# Designing a minibinder against a Shewanella NTF2 family protein

A protein surface rich in arginine and lysine poses a chemical problem: its charged, flexible side chains are well served by water, and a binder must compensate for any water it displaces. The site considered here, on a nuclear transport factor 2 family protein from Shewanella, mixed such residues with a few nonpolar and aromatic ones.

Target sequence: MPAEQQLAIQYVEAYTSHDFKTLKKFYTRESIFFDKTAGVEYKGERQIIAFLTRAYEGVLEYRLNIEHMFNNGAIIVIIGSYSLRGPGDQYGKPDKIIDIAVPGVTTLKFDMKTQRLIEHMDLMDYQTMADQLESQ

Starting binder, 81 residues: MSEEEEKKELKKKIVVVLKEIYGVDDDITDEEIEVMAEIIVDNPEYAEKFQELAANPNQETFKKFAKEIEKKAKEKLKKKQ

A model of the two together, with the target as the first chain:
């Protein structure tokens, strides 16, 4: 497994487990987090960690199911789905536990000298998520 | 939960929202954000407005609401020096 993919796996494990202590080691002041489908951008550790703290409050399970992974140098592409089970309050389902799996693509770019994240970008199939939520 | 514990929990939530809104290009420190949250939680009108805005979050609307409070927080910390 290429070193770039090994680093991406370490990052994704910290990211999906909400291990903020480990996750902070990847972020710099210039790190960018994009949800391109939602049109949301965060820059720097403070803003990214604050977003993740709010977005995943009370989440019971969160997992990236990797179907394909490849890289071109320090740019890694992950095709798969994010499984989430947790409070539905932020999904229009107050007082419920929801269970969703959102297909998508995540790309990561690292500075391989420092092993710090330059960019995390998501392209997510939120229509599939909406369809799942309608039946819950 | 006591009133004091409710204010403390609300302050924590306000701090998270403010840190999400104020990025690296904004001239505001973590300490200034903490003081802003304190001012919001201690003023019922600000706390009510915060909760209203949090229901339909929009970063520009939050920054407009927070602008006066940001100024107060900076002045308060400047006087402590």
């Amino acid at each position: 497994m290429p070193a770039e993919q090994q680093l991406a796996i370490q990052y994704v494990e910290a990211y999906t487990s909400h291990d903020f202590k480990t996750l902070k080691k990847f972020y710099t002041r210039e790190s960018i987090f994009f949800d391109k489908t939602a049109g949301v951008e965060y820059k720097g550790e403070r803003q990214i960690i604050a977003f993740l703290t709010r977005a995943y409050e009370g989440v019971l399970e969160y997992r990236l199911n990797i179907e394909h992974m490849f890289n071109n140098g320090a740019i890694i592409v992950i095709i798969g789905s994010y499984s989430l089970r947790g409070p539905g309050d932020q999904y229009g389902k107050p007082d419920k536990i929801i269970d969703i799996a959102v297909p998508g693509v995540t790309t990561l770019k690292f500075d391989m000298k420092t092993q710090r994240l330059i960019e995390h970008m998501d392209l997510m199939d939120y229509q599939t998520m909406a369809d799942q939520l309608e039946s819950q | 939960m006591s009133e004091e514990e409710e204010k403390k929990e609300l302050k924590k939530k306000i701090v998270v929202v403010l840190k999400e809104i104020y990025g690296v290009d904004d001239d505001i420190t973590d300490e200034e954000i903490e003081v802003m949250a304190e001012i919001i939680v201690d003023n019922p009108e600000y706390a009510e407005k915060f909760q209203e805005l949090a229901a339909n979050p929009n970063q520009e609307t939050f920054k407009k609401f927070a602008k006066e409070i940001e100024k107060k927080a900076k002045e308060k910390l400047k006087k402590k020096q």

All structures and binding outcomes described here were computed, not measured.

The target presented Arg46, Gln47, Ala50, Phe51, Thr53 and Arg54 on helical structure, Glu41, Tyr42 and Lys43 on a strand, and Arg29 on a loop. The binder met them with the end of its first helix, the following loop and the start of its second helix. In each round, a script mutated the working design, the best so far, and the variant was compared with it.

## The loop and the end of the first helix

Round 1 made Asp25→Asn in the binder's loop, where the aspartate only grazed the target's Lys43. With this mutation, predicted affinity fell sharply. The variant could not be placed on the target with confidence and was dropped. Asparagine keeps aspartate's size but lacks its charge, so attraction to Lys43 may have mattered more than the faint contact suggested.

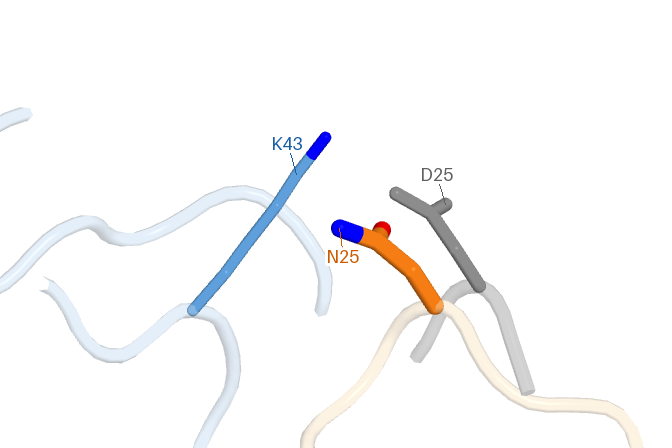
Asp25→Asn near the target's Lys43, with the old side chain in gray, the new one in orange and target residues in blue. Dashes in these pictures mark polar contacts in a single prediction; the description keeps to bonds found in a majority of the models.

Round 2 combined Ile21→Lys, Tyr22→Lys and Ile28→Val. The binder's Ile21 had made a backbone hydrogen bond with the target's Gln47, while Tyr22 and Ile28 had each made one with Arg46. In the prediction, the set appeared to compromise binding severely. No reliable complex emerged, and it was discarded. Added lysines near Arg46 could have been repelled, though the mutations' effects were not separated.

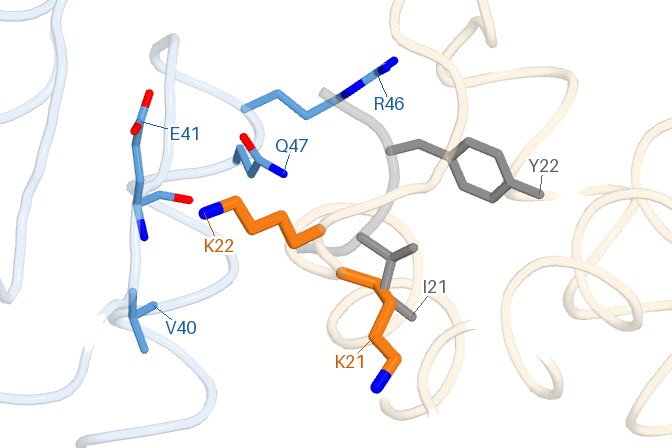
Ile21→Lys and Tyr22→Lys, with the target's Val40, Glu41, Arg46 and Gln47.

Round 3 paired Glu20→Arg with Asp25→Phe. The binder's Glu20 had formed a salt bridge with the target's Arg54, a hydrogen bond with Tyr42 and a backbone hydrogen bond with Gln47, while lying against Tyr42, Ala50, Phe51 and Arg54. Asp25 had brushed Lys43. Modelled binding deteriorated greatly. The binder's position became uncertain, and the starting design stayed. Losing both acids, with an arginine now facing Arg54, probably spoiled the charge match.

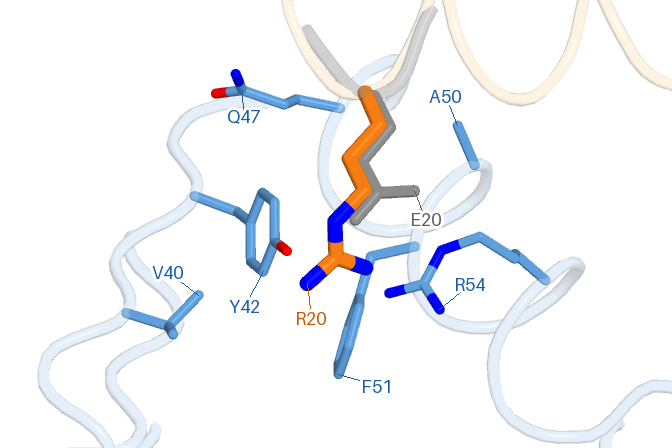
Glu20→Arg among the target's Tyr42, Gln47, Ala50, Phe51 and Arg54.

Round 4 tested Ile28→Val alone, at the loop position that had a backbone hydrogen bond with the target's Arg46. Predicted affinity rose, and this became the working design. Valine kept the same bond, so the contacts did not explain the gain. Being one carbon shorter but still β-branched, it may have fitted the loop more comfortably.

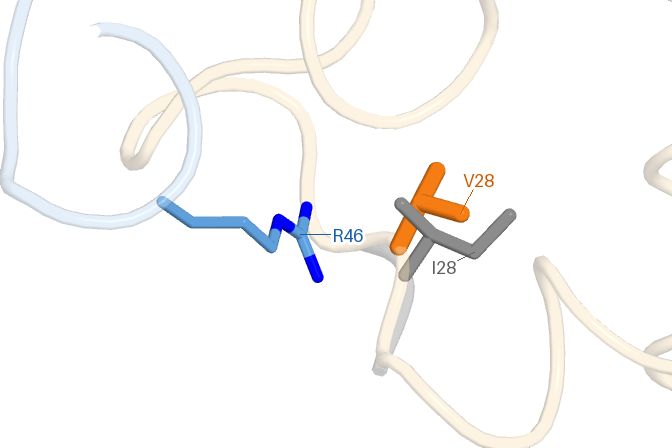
Ile28→Val beside the target's Arg46.

Round 5 made Val24→Pro, where the binder's valine had rested against the target's Arg29 and Lys43. By the calculation, it appeared to weaken binding greatly. With no dependable placement to inspect, the cause was unclear, and the valine stayed. Proline restricts backbone rotation, so its effect can depend heavily on the surrounding structure.

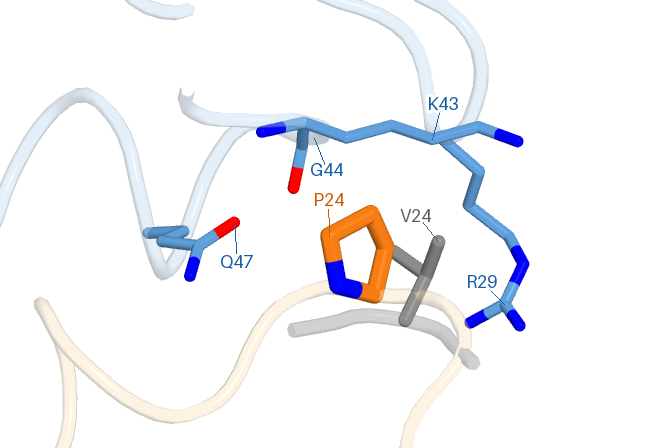
Val24→Pro near the target's Arg29, Lys43, Gly44 and Gln47.

Round 6 introduced Glu20→Arg, Tyr22→Thr and Val28→Leu. Glu20 had held the target's Arg54, Tyr42 and their neighbors, and both loop residues had backbone hydrogen bonds with Arg46. Computed binding deteriorated badly. The variant had no trustworthy arrangement on the target and was rejected. Charge reversal at position 20 was again a suspect, although either loop mutation could have contributed.

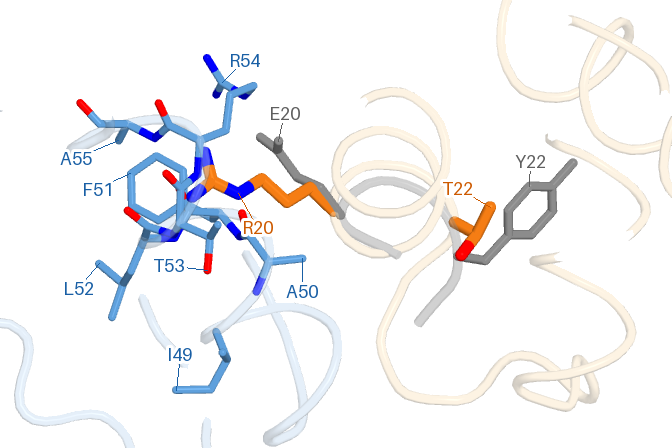
Glu20→Arg and Tyr22→Thr, with the target's Ala50, Phe51, Thr53 and Arg54.

## Along the helices and into the loop

Round 7 made Lys19→Ser in the first helix, where the lysine had lain against the target's Arg46. Predicted affinity held about steady, and the working design kept its lysine. Serine also touched Arg46, suggesting that this contact required neither a long side chain nor a positive charge.

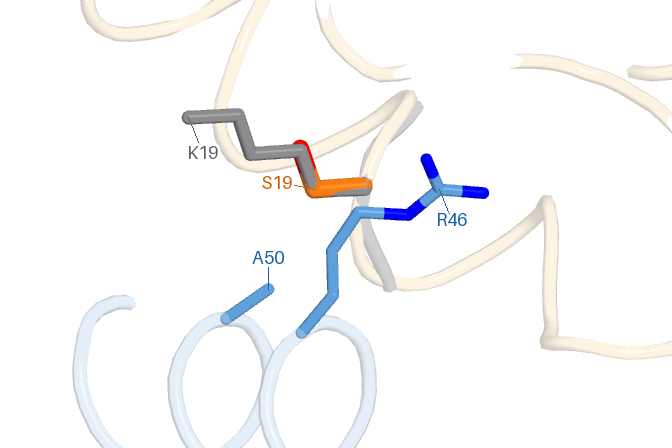
Lys19→Ser near the target's Arg46 and Ala50.

Round 8 combined Glu6→Lys and Ile14→Val, at first-helix positions with no persistent contact with the target. The pair appeared to boost modelled binding, and both were carried forward. Neither new residue made a lasting contact either, so the interface offered no explanation. An effect on the binder's own fold was possible, but could not be assigned to either mutation.

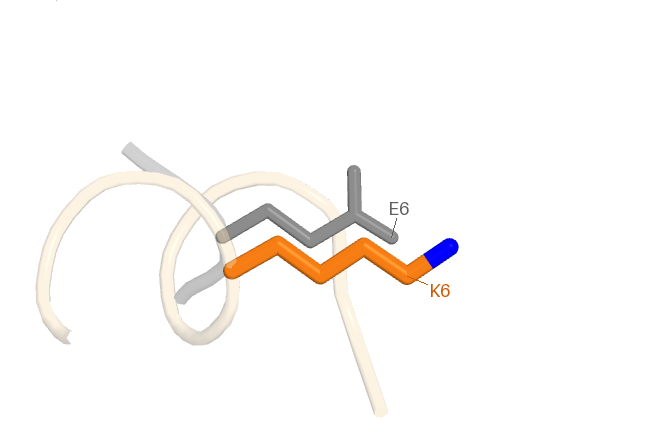
Glu6→Lys, with no target residue close enough to be drawn.

Round 9 brought Val16→Thr, Thr29→Lys and Ile33→Ala. The binder's Val16 had sat against the target's Ala50, Thr53 and Arg54, while its Thr29 and Ile33 only skimmed Arg46. Predicted binding became much weaker. No clear binding mode remained, and the set was dropped. A hydroxyl on a largely nonpolar contact, a positive charge near Arg46 and lost hydrophobic bulk in the second helix were all plausible costs.

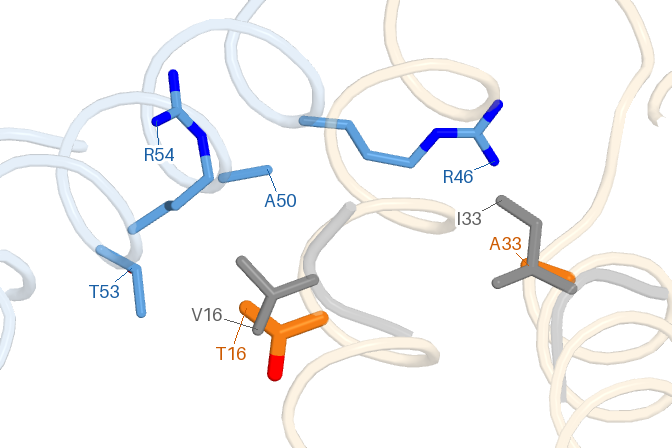
Val16→Thr and Ile33→Ala, with the target's Arg46, Ala50, Thr53 and Arg54.

Round 10 made Glu9→Lys, Val24→Pro and Glu34→Asp. Neither glutamate had been in regular contact with the target, and Val24 had leaned on its Arg29 and Lys43. Computed affinity rose, and all three entered the working design. Pro24 kept the valine's contacts and added a backbone hydrogen bond with Arg29. In this design the binder's Asp25 also formed a salt bridge with Lys43.

Proline may have held the loop in a suitable shape, yet the same mutation had fared very poorly in round 5. Its effect presumably depended on the changes at positions 6, 9, 14 or 34, and the gain could be credited only to the combination.

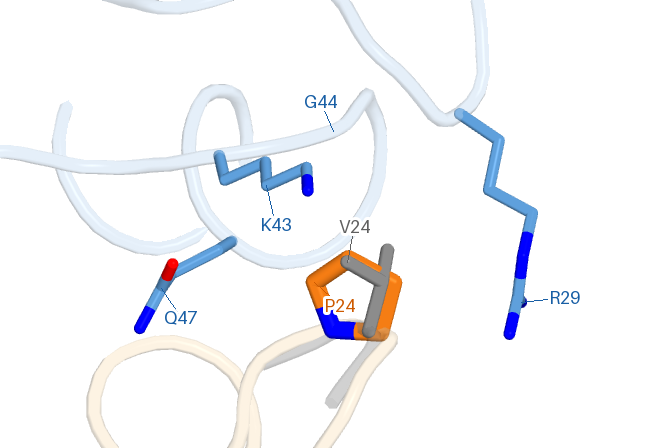
Val24→Pro with the target's Arg29, Lys43, Gly44 and Gln47.

## Contacts around the target's Lys43, Arg46 and Arg54

Round 11 paired Pro24→Gly with Gln59→Phe. The proline had contacted the target's Arg29 and Lys43, and Gln59, in the binder's fourth helix, had lightly touched Glu41 and Gln47. The pair appeared to compromise predicted binding heavily. The complex was poorly defined, and neither was kept. Glycine may have loosened the loop and removed its packing, while phenylalanine may have suited those polar neighbors poorly.

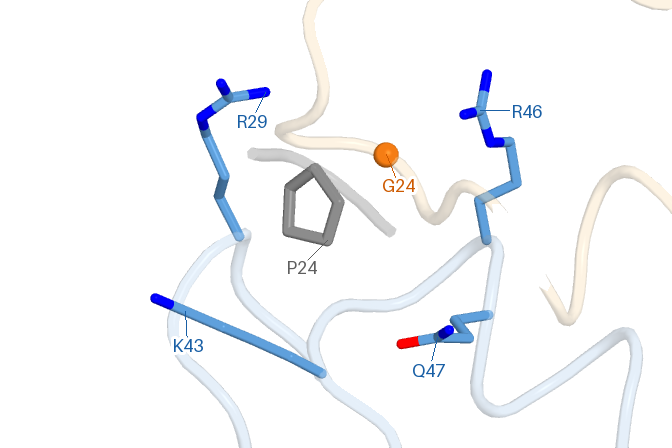
Pro24→Gly near the target's Arg29, Lys43, Arg46 and Gln47.

Round 12 combined Val16→Thr and Glu20→Lys. Val16 had covered the target's Ala50 and Thr53, one helical turn from Glu20 and its bonds with Tyr42, Gln47 and Arg54. Modelled binding deteriorated steeply. No convincing complex was found, and the pair was set aside. Lysine, like arginine, could not replace the salt bridge to Arg54, though the polar threonine may have shared responsibility.

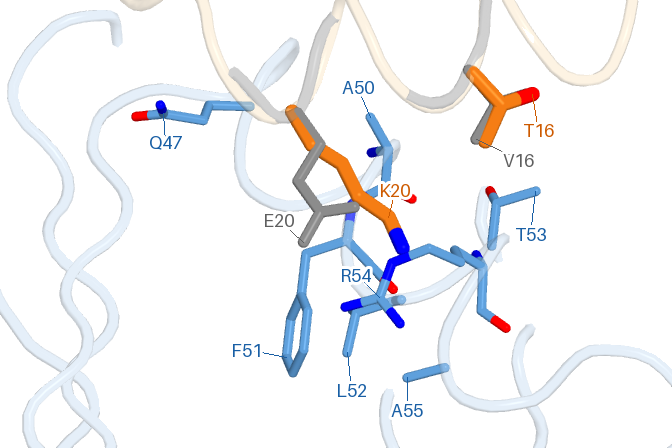
Glu20→Lys and Val16→Thr, with the target's Gln47, Ala50, Phe51, Thr53 and Arg54.

Round 13 introduced Glu20→Trp, Gly23→His and Ile33→Trp. Glu20 had paired with the target's Arg54 and Tyr42, Gly23 had grazed Arg46 and Gln47, and Ile33 had grazed Arg46. Predicted affinity fell a long way. The binder had no well-defined placement, and the mutations were discarded. Tryptophan would forfeit the salt bridge, and all three larger side chains risked crowding.

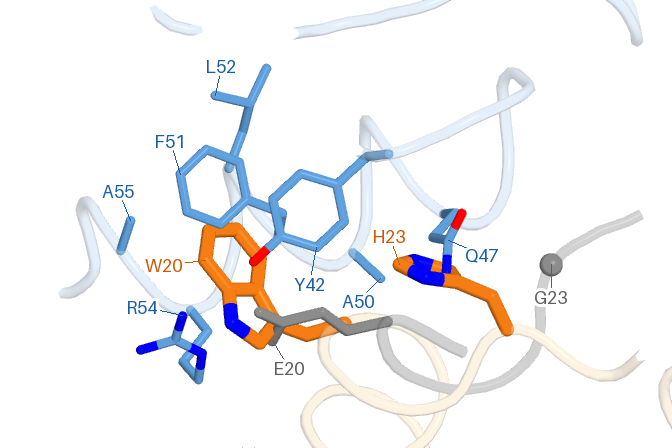
Glu20→Trp and Gly23→His, with the target's Tyr42, Gln47, Ala50, Phe51 and Arg54.

Round 14 made Tyr22→His and Asp25→Glu. The tyrosine had a backbone hydrogen bond with the target's Arg46, and the aspartate a salt bridge with Lys43. As computed, the pair appeared to impair binding severely and was not adopted. His22 kept the bond with Arg46, but Glu25 made only glancing contact with Lys43, and the binder's Ile21 lost its backbone hydrogen bond with Gln47. Charge alone thus seemed insufficient: the longer acid, the smaller ring or both may have shifted the loop.

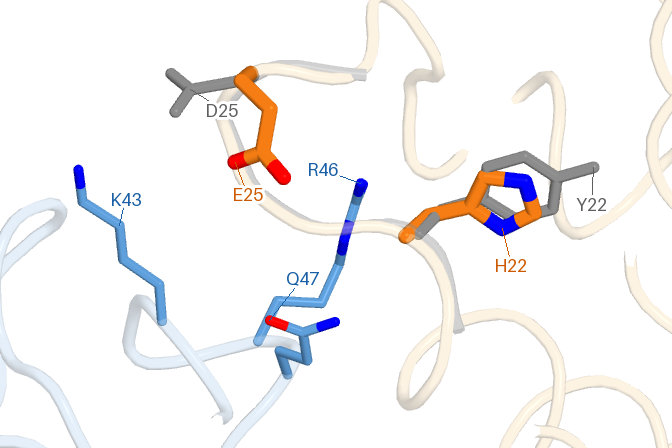
Tyr22→His and Asp25→Glu, with the target's Lys43, Arg46 and Gln47.

Round 15 combined Lys19→Arg, Tyr22→Glu and Gly23→Leu. Lys19 had rested on the target's Arg46, Tyr22 had a backbone hydrogen bond with it, and Gly23 had brushed both it and Gln47. Predicted binding worsened drastically. The variant could not be positioned reliably and was dropped. Glycine allows backbone angles that leucine disfavors, so the turn out of the helix may have been strained, and losing the tyrosine ring may have added to the cost.

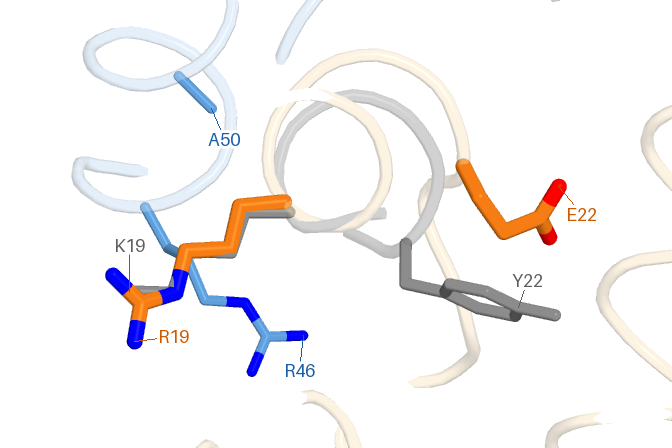
Lys19→Arg and Tyr22→Glu near the target's Arg46 and Ala50.

Round 16 made Pro24→Lys, Asp30→Ser and Gln59→Glu. Pro24 had contacted the target's Arg29 and Lys43, Asp30 had formed a salt bridge with Arg46, and Gln59 had skimmed Glu41 and Gln47. Computed affinity dropped sharply. No credible complex resulted, and the working design stood. The set removed a salt bridge's acid and put like charges near both Lys43 and Glu41, any of which could have been costly.

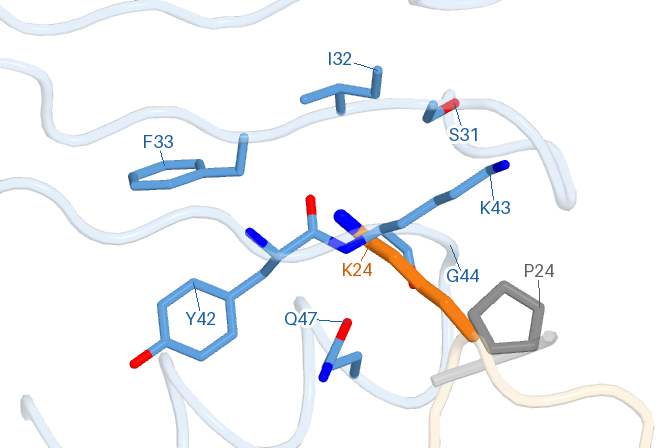
Pro24→Lys with the target's Tyr42, Lys43, Gly44 and Gln47.

## What this target wants from a binder

The best design overall came from round 10 and carried Glu6→Lys, Glu9→Lys, Ile14→Val, Val24→Pro, Ile28→Val and Glu34→Asp. It was predicted to bind far better than the starting binder, with a confidently modelled interface.

Final binder: MSEEEKKKKLKKKVVVVLKEIYGPDDDVTDEEIDVMAEIIVDNPEYAEKFQELAANPNQETFKKFAKEIEKKAKEKLKKKQ

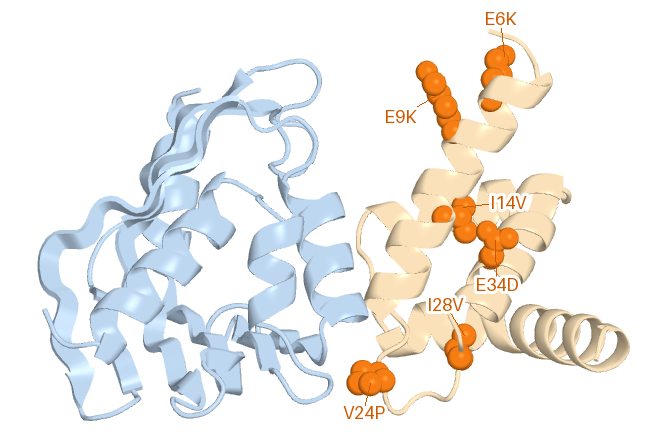
The final complex, with the target in pale blue, the binder in pale orange and side chains that differ from the start as orange spheres.

The predictions favored acids placed precisely opposite the target's basic residues: the binder's Glu20 at Arg54 and Tyr42, Asp25 at Lys43, and Asp30 at Arg46. Only Asp25 was mutated on its own, so the evidence for the others came from combinations. Overall negative charge did not appear to be the rule, since the best design replaced two glutamates away from the interface with lysines.

They also favored a small nonpolar side chain, Val16, over the target's Ala50 and Thr53, and an undisturbed loop region in which Ile21, Tyr22 and Val28 made backbone hydrogen bonds with Gln47 and Arg46. Valine outperformed isoleucine at position 28, and position 19 tolerated serine. Proline at position 24 suited the target's Arg29 and Lys43, but was favored only alongside other changes.

The predictions argued against removing or reversing the interface acids, adding positive charge near the target's Arg46 or Lys43, replacing Tyr22, or enlarging Gly23. Most of these changes were tested only in groups, so they are cautions rather than isolated effects.